Nanobody design against an alphaproteobacterial acylphosphatase

The target was an acylphosphatase from Alphaproteobacteria.

Target sequence: MKAIDVRVTGRVQGVSFRHWTKEEAERRGLVGWVRNSRDGSVLAHFEGPKDRLDEMKSALGQGPSAASVVEVIAVCAGTVGLEKFEVR

Starting nanobody sequence: QVQLAETGGGLVQPGGARTLSCAASESIFSFDVMGWYRQAPGKPRELVAEISSDGDTYYGDSLKGRFTISRDNAANTVNLQMNNLAPEDTALYYCNAERERGPFIPYYWGQGTQVTVSS

All structures and binding effects here were predicted by a model, and experiments might show otherwise.

Trial 1 changed two residues in the binder's CDR3 loop, Glu100 to Asp and Ile105 to Gly. Glu100 had formed a salt bridge with target Arg7, hydrogen bonded to Ser37 and touched Leu43, close to the like charge of Asp39. Ile105 had rested against target Asp5 and Leu43. The variant was predicted to bind far more weakly, and it could not be placed reliably on the target. Shortening both side chains may have cost the loop its support around Leu43.

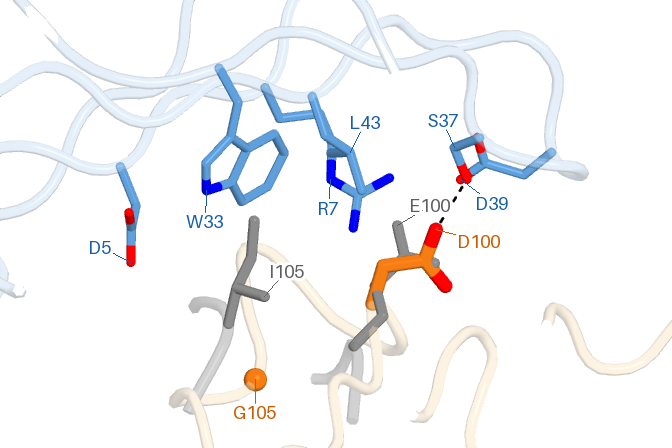
Glu100 to Asp and Ile105 to Gly, with old side chains in gray, new ones in orange, and target Asp5, Arg7, Trp33, Ser37, Asp39 and Leu43 in blue. Each close-up shows one of several predicted models, with close polar atoms joined by dashes; the text goes by what most predictions agree on, which may be fewer bonds.

Trial 2 changed Glu50 to Gln and Tyr58 to Leu in CDR2. Glu50 had made salt bridges with target Arg35 and Arg88, while Tyr58 had hydrogen bonded to target Glu86 and lain along Glu86, Val87 and Arg88. Predicted binding was weaker. Gln50 only grazed Arg88, and Leu58 kept Arg88 alone. Target Arg35 gained a salt bridge with binder Glu100 but lost its contact with binder Val33. The missing charge and the missing aromatic side chain could each have contributed.

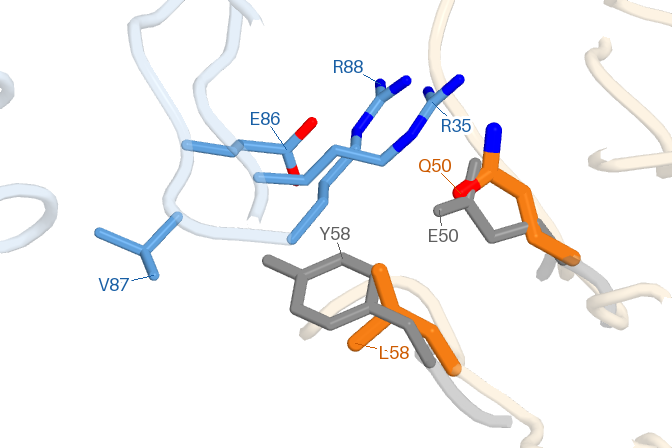
Tyr58 to Leu and Glu50 to Gln, with target Arg35, Glu86, Val87 and Arg88.

In trial 3, the mutations were Ile105 to Val and Tyr107 to Gly, both in CDR3. The isoleucine had touched target Asp5 and Leu43, and the tyrosine had covered target Trp33 and Val80. This design was predicted to bind much more weakly and had no dependable bound structure. Glycine leaves nothing in place of the ring and loosens the backbone, although the shorter valine may also have mattered.

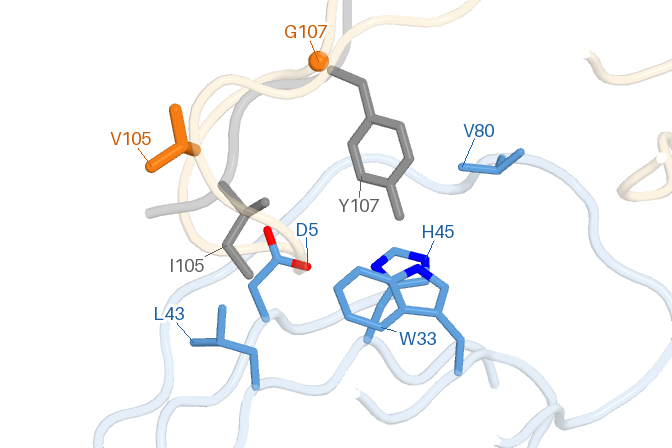
Tyr107 to Gly and Ile105 to Val, overlaid on the parent's pose, with target Asp5, Trp33, Leu43, His45 and Val80.

Trial 4 combined Asp54 to Arg in CDR2 with Glu98 to Asp and Tyr107 to Gly in CDR3. Asp54 and Glu98 had formed salt bridges with target Arg38 and Arg35 respectively, and Tyr107 had touched target Trp33 and Val80. Far weaker binding was predicted, and the binder's position was uncertain. Repulsion between the new arginine and Arg38 was a plausible cause, but it could not be separated from the other mutations.

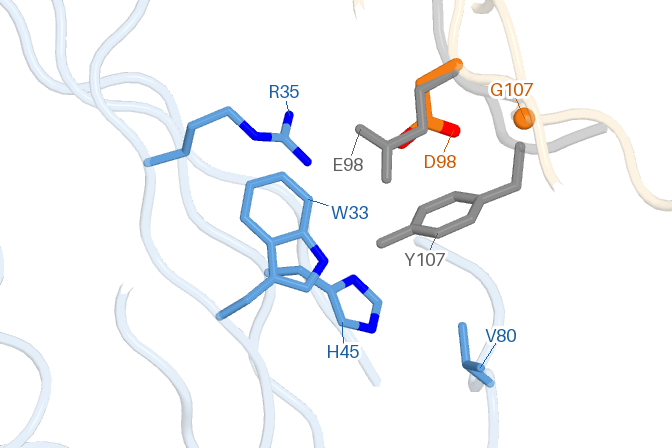
Tyr107 to Gly and Glu98 to Asp, overlaid on the parent's pose, with target Trp33, Arg35, His45 and Val80.

Trial 5 changed Ser53 to Ala in CDR2 and Phe104 to Ile in CDR3. The serine had hydrogen bonded to target Arg38, and the phenylalanine had leaned on target Val75. Predicted binding was about the same, and the starting design remained the parent sequence. Ala53 hardly reached Arg38 and Ile104 had no consistent partner. Binder Pro103 also lost Val75, while binder Tyr107 gained contact with target Asp5. Neither the serine hydroxyl nor the phenyl ring appeared essential.

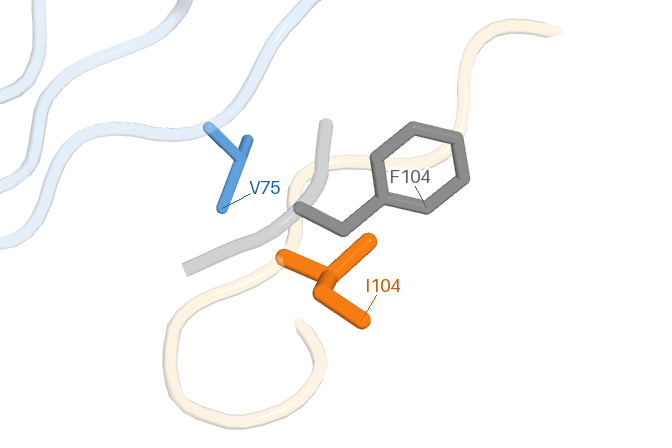
Phe104 to Ile beside target Val75.

Trial 6 paired Asp54 to Asn with Tyr58 to Arg. Asp54 had offset the charge of target Arg38, and Tyr58 had spanned target Glu86 to Arg88. The pair was predicted to bind far more weakly, with no trustworthy arrangement of the complex. Removing an acid and adding a base probably suited this arginine-rich surface poorly.

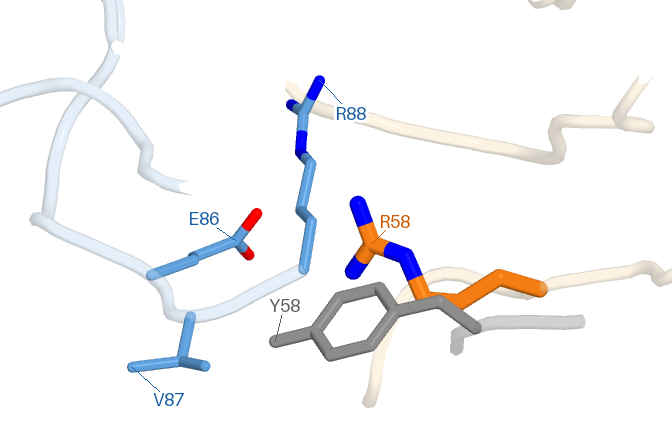
Tyr58 to Arg, with target Glu86, Val87 and Arg88.

Trial 7 changed Ser53 to Ile and Pro103 to Lys. Ser53 had hydrogen bonded to target Arg38, and Pro103 had sat against target Ile73 and Val75. The variant was predicted to bind more tightly and became the parent sequence. Ile53 lay against Arg38, and Lys103 kept the Ile73 contact. Binder Arg45, in the framework, now touched target Val80, and binder Tyr107 met target Asp5. Isoleucine may have suited the hydrocarbon stretch of Arg38, or removing proline may have let CDR3 settle differently.

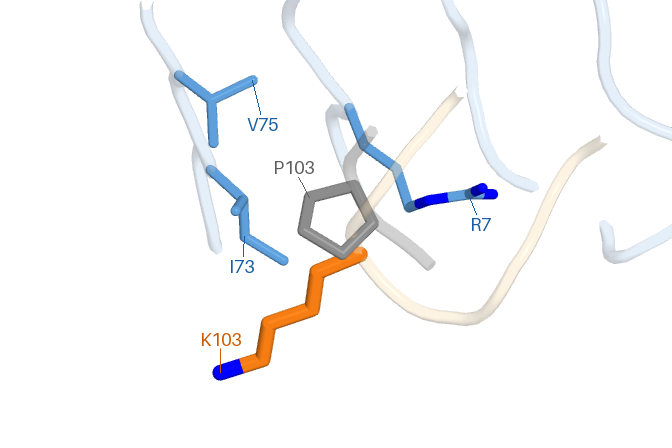
Pro103 to Lys, with target Arg7, Ile73 and Val75.

Trial 8 changed Gly102 to Glu, Ile105 to Thr and Tyr107 to Phe. In the new parent sequence, the Gly102 backbone had hydrogen bonded to target Arg7 and Ile105 had touched target Leu43. Tyr107 had contacted target Trp33 and Asp5, with a hydrogen bond to the latter. Binding was predicted to weaken. Glu102 kept the backbone bond, Thr105 only brushed Asp5 and Leu43, and Phe107 kept its packing without the hydrogen bond. In CDR2, Asp54 lost its packing against target Arg38 and Tyr58 its bond to target Glu86, so several small losses may have added up.

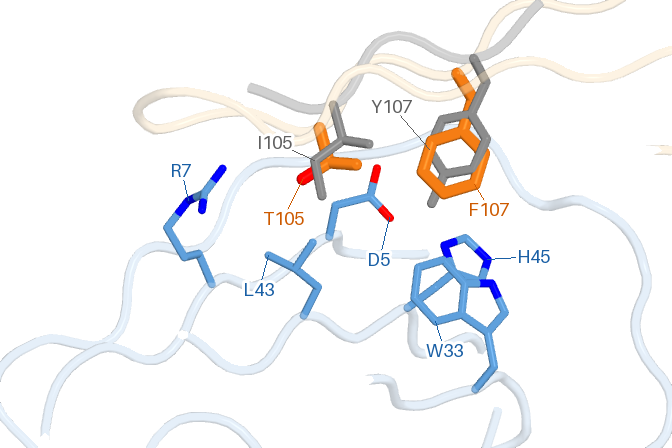
Tyr107 to Phe and Ile105 to Thr, with target Asp5, Arg7, Trp33, Leu43 and His45.

Trial 9 returned Ile53 to Ser and changed Tyr58 to Asn. Ile53 had lain against target Arg38, while Tyr58 had touched target Glu86 and Arg88 and hydrogen bonded to Glu86. The design was predicted to bind much more weakly. Ser53 scarcely met Arg38, and Asn58 retained only Arg88. Asparagine was probably too short to reach Glu86, and the reversion may have added to the cost.

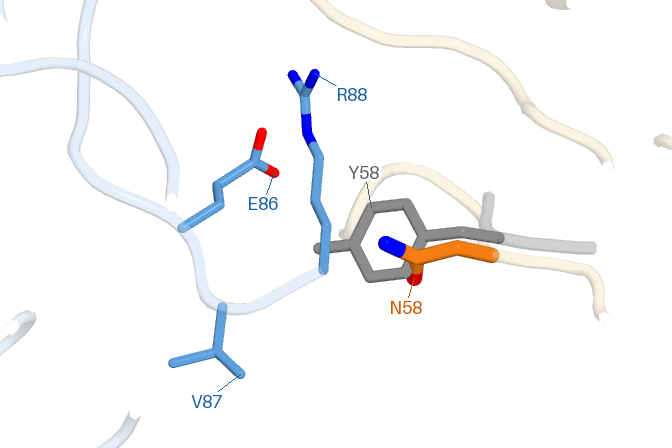
Tyr58 to Asn, with target Glu86, Val87 and Arg88.

Trial 10 changed Glu100 to Met, Lys103 to Asn and Tyr107 to Arg. Glu100 had engaged target Arg7, Ser37 and Leu43 while sitting near Asp39. Lys103 had touched target Ile73, and Tyr107 had contacted target Asp5 and Trp33. Tighter binding was predicted, and all three mutations entered the parent sequence. Arg107 formed a salt bridge with Asp5, Met100 rested on Leu43 and Asn103 stayed on Ile73. The new charge pair and the removal of an acid near Asp39 may together have outweighed the lost contacts with Trp33, Ser37 and Arg7, including the backbone bond from binder Gly102.

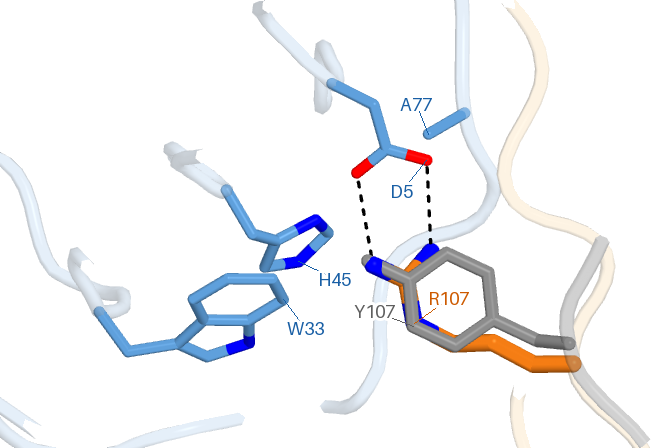
Tyr107 to Arg, with target Asp5, Trp33, His45 and Ala77.

Trial 11 combined Ile53 to Ser, Asp54 to Arg and Glu98 to Asp. Ile53 and Asp54 had both touched target Arg38, the latter with a salt bridge, and Glu98 had paired with target Arg35. This variant was predicted to bind far more weakly than the updated parent sequence. Ser53 hydrogen bonded to Arg38 and Asp98 kept its salt bridge, but Arg54 put a positive charge beside Arg38. That repulsion seemed the likeliest cause, though it was not tested alone.

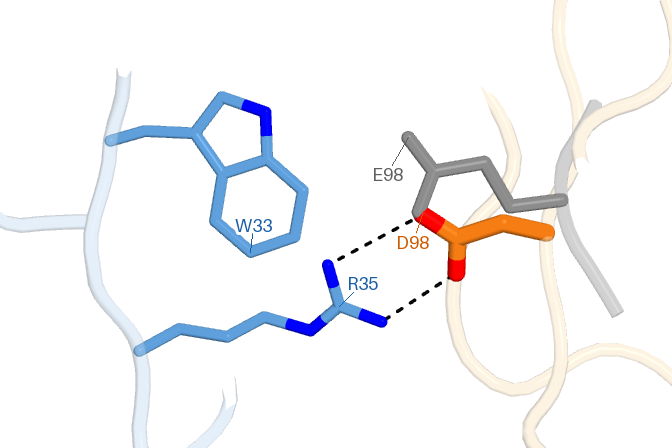
Glu98 to Asp, with target Trp33 and Arg35.

Trial 12 changed Asp54 to Tyr and Glu98 to Gln, replacing the acids that had paired with target Arg38 and Arg35. Predicted binding was much weaker. Tyr54 still lay against Arg38, Gln98 hydrogen bonded to Arg35, and binder Arg107 gained a hydrogen bond to target His45. Contact survived while both salt bridges vanished, which suggested that charge mattered at one or both sites.

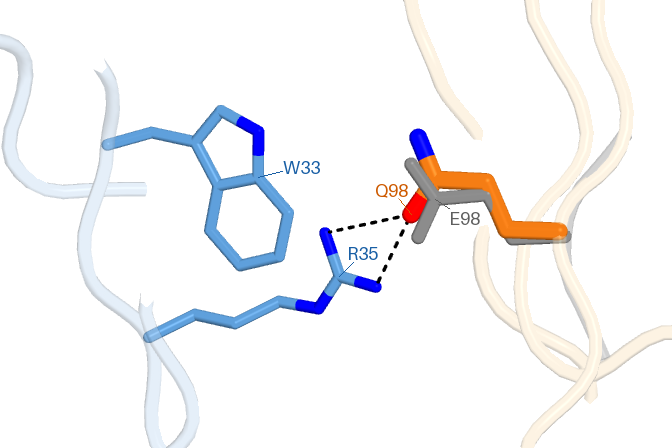
Glu98 to Gln, with target Trp33 and Arg35.

In trial 13, the mutations were Tyr58 to Gly and Ile105 to Val. Tyr58 had hydrogen bonded to target Glu86 and rested on Arg88, and Ile105 had touched target Asp5. The design was predicted to bind far more weakly, and no reliable complex emerged. Losing the whole tyrosine side chain was the larger chemical change, but a cost from valine could not be excluded.

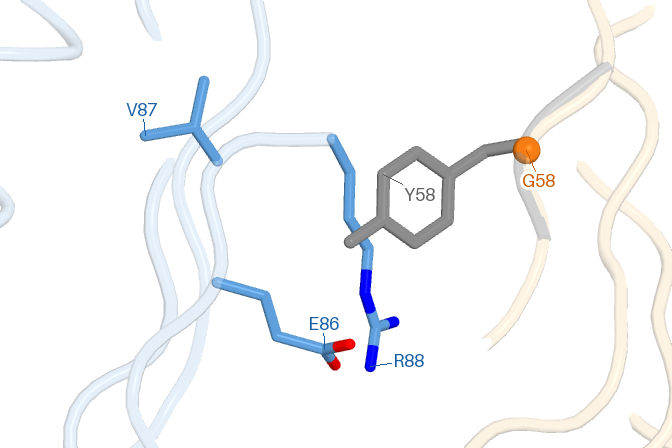
Tyr58 to Gly, overlaid on the parent's pose, with target Glu86, Val87 and Arg88.

Trial 14 changed Asp32 to Asn in CDR1 and Ile53 to Val in CDR2. Asp32 had made no lasting contact with the target, while Ile53 had lain against target Arg38. Much weaker binding was predicted, with the binder's placement unresolved. The contacts did not explain so large an effect from such conservative mutations.

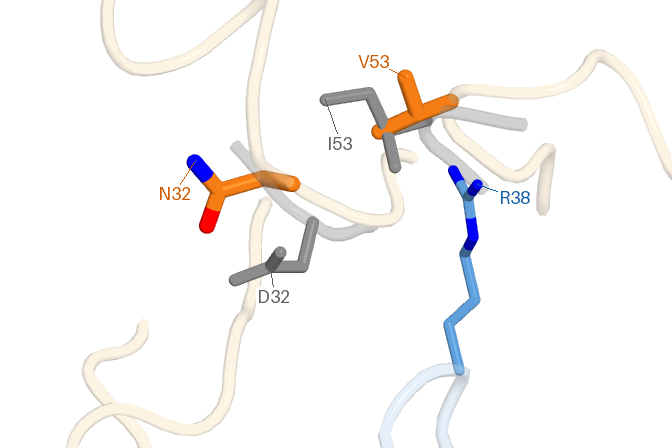
Ile53 to Val and Asp32 to Asn, with target Arg38.

Trial 15 changed Phe104 to Arg and Arg107 to Thr. Phe104 had leaned on target Val75, and Arg107 had formed the salt bridge with target Asp5. The variant was predicted to bind more weakly. Arg104 only skimmed Val75, and Thr107 found no regular partner. Since Phe104 had been replaced without evident cost in trial 5, the lost salt bridge was the likelier reason, although arginine may also have fitted poorly beside Val75.

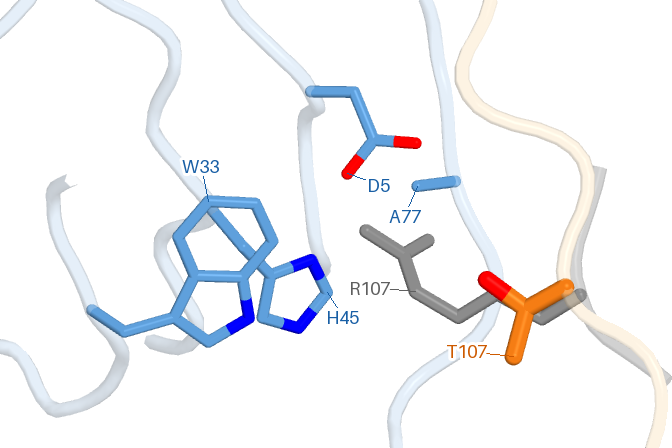
Arg107 to Thr, with target Asp5, Trp33, His45 and Ala77.

Trial 16 brought together Tyr58 to Met, Glu98 to Ser and Ile105 to Leu. On the target, Tyr58 had contacted Glu86 and Arg88, Glu98 had paired with Arg35, and Ile105 had touched Asp5. Predicted binding was far weaker, and the structure was too uncertain to assign contacts. Methionine lacks the tyrosine hydroxyl and serine lacks the glutamate charge, so the binder probably lost polar anchors in both loops.

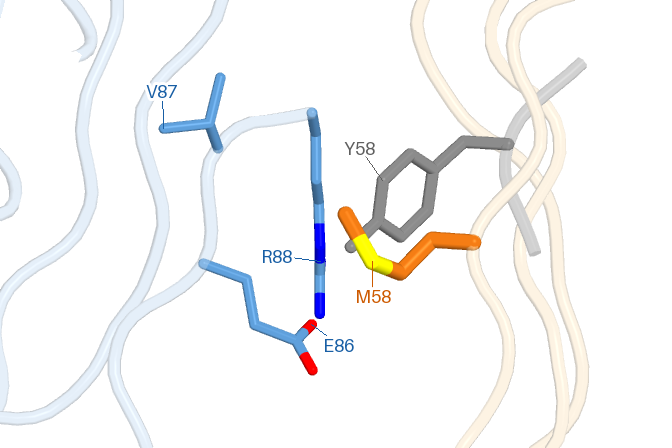
Tyr58 to Met, with target Glu86, Val87 and Arg88.

Trial 17 changed Tyr58 to Asn, Glu98 to Asp and Arg107 to Gly. Tyr58 had met target Glu86 and Arg88, while Glu98 and Arg107 had formed salt bridges with target Arg35 and Asp5 respectively. This design was predicted to bind much more weakly and had no well-defined position on the target. Aspartate had preserved the Arg35 bridge in trial 11, which made the other two mutations the stronger suspects without clearing it.

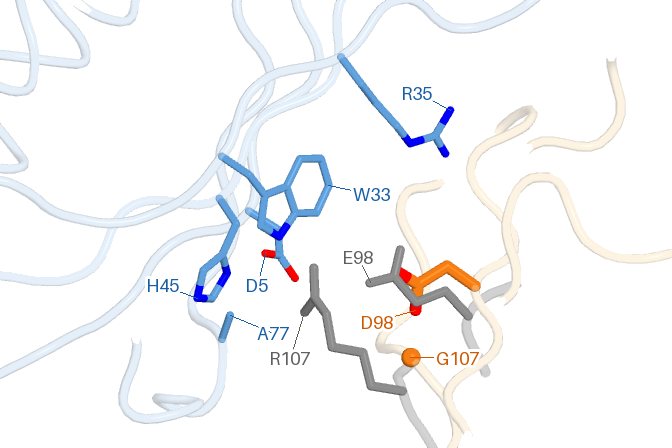
Glu98 to Asp and Arg107 to Gly, with target Asp5, Trp33, Arg35, His45 and Ala77.

The best design overall came from trial 10 and carried Ser53 to Ile, Glu100 to Met, Pro103 to Asn (by way of Lys) and Tyr107 to Arg. It was predicted to bind far more tightly than the starting nanobody, and its interface was modelled with moderate confidence.

Final nanobody sequence: QVQLAETGGGLVQPGGARTLSCAASESIFSFDVMGWYRQAPGKPRELVAEISIDGDTYYGDSLKGRFTISRDNAANTVNLQMNNLAPEDTALYYCNAERMRGNFIPRYWGQGTQVTVSS

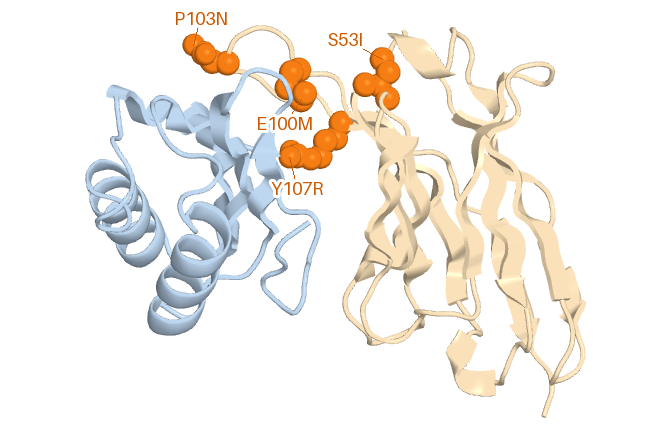
The whole final complex, with the target in pale blue, the binder in pale orange and the side chains that differ from the start as orange spheres.

The predictions favored a binder that met the target's arginines with acids: Glu50 against Arg35 and Arg88, Asp54 against Arg38, and Glu98 against Arg35. They also favored tyrosine at binder position 58, where it could both hydrogen bond to target Glu86 and rest on Arg88. Every variant that altered one of these four positions was predicted to bind more weakly, though always in company with other mutations. The binder's framework supplied further contacts that were never varied, with Tyr37 and Leu47 at target Arg88, Pro44 at Glu83, Arg45 and Trp109 around Val80, and Asp61 at Lys84.

Around that core, the predictions favored Ile53 against target Arg38, an uncharged Met100 on target Leu43, and Arg107 paired with target Asp5. These arrived in combinations, so their individual worth remained unknown. Binder positions 103 and 104 appeared more tolerant, whereas every design that replaced Ile105 had weaker predicted binding. The changes to avoid, on these predictions, were neutralizing or reversing the acids that faced Arg35, Arg38 and Arg88, giving up Tyr58, and cutting positions 105 or 107 down to small side chains.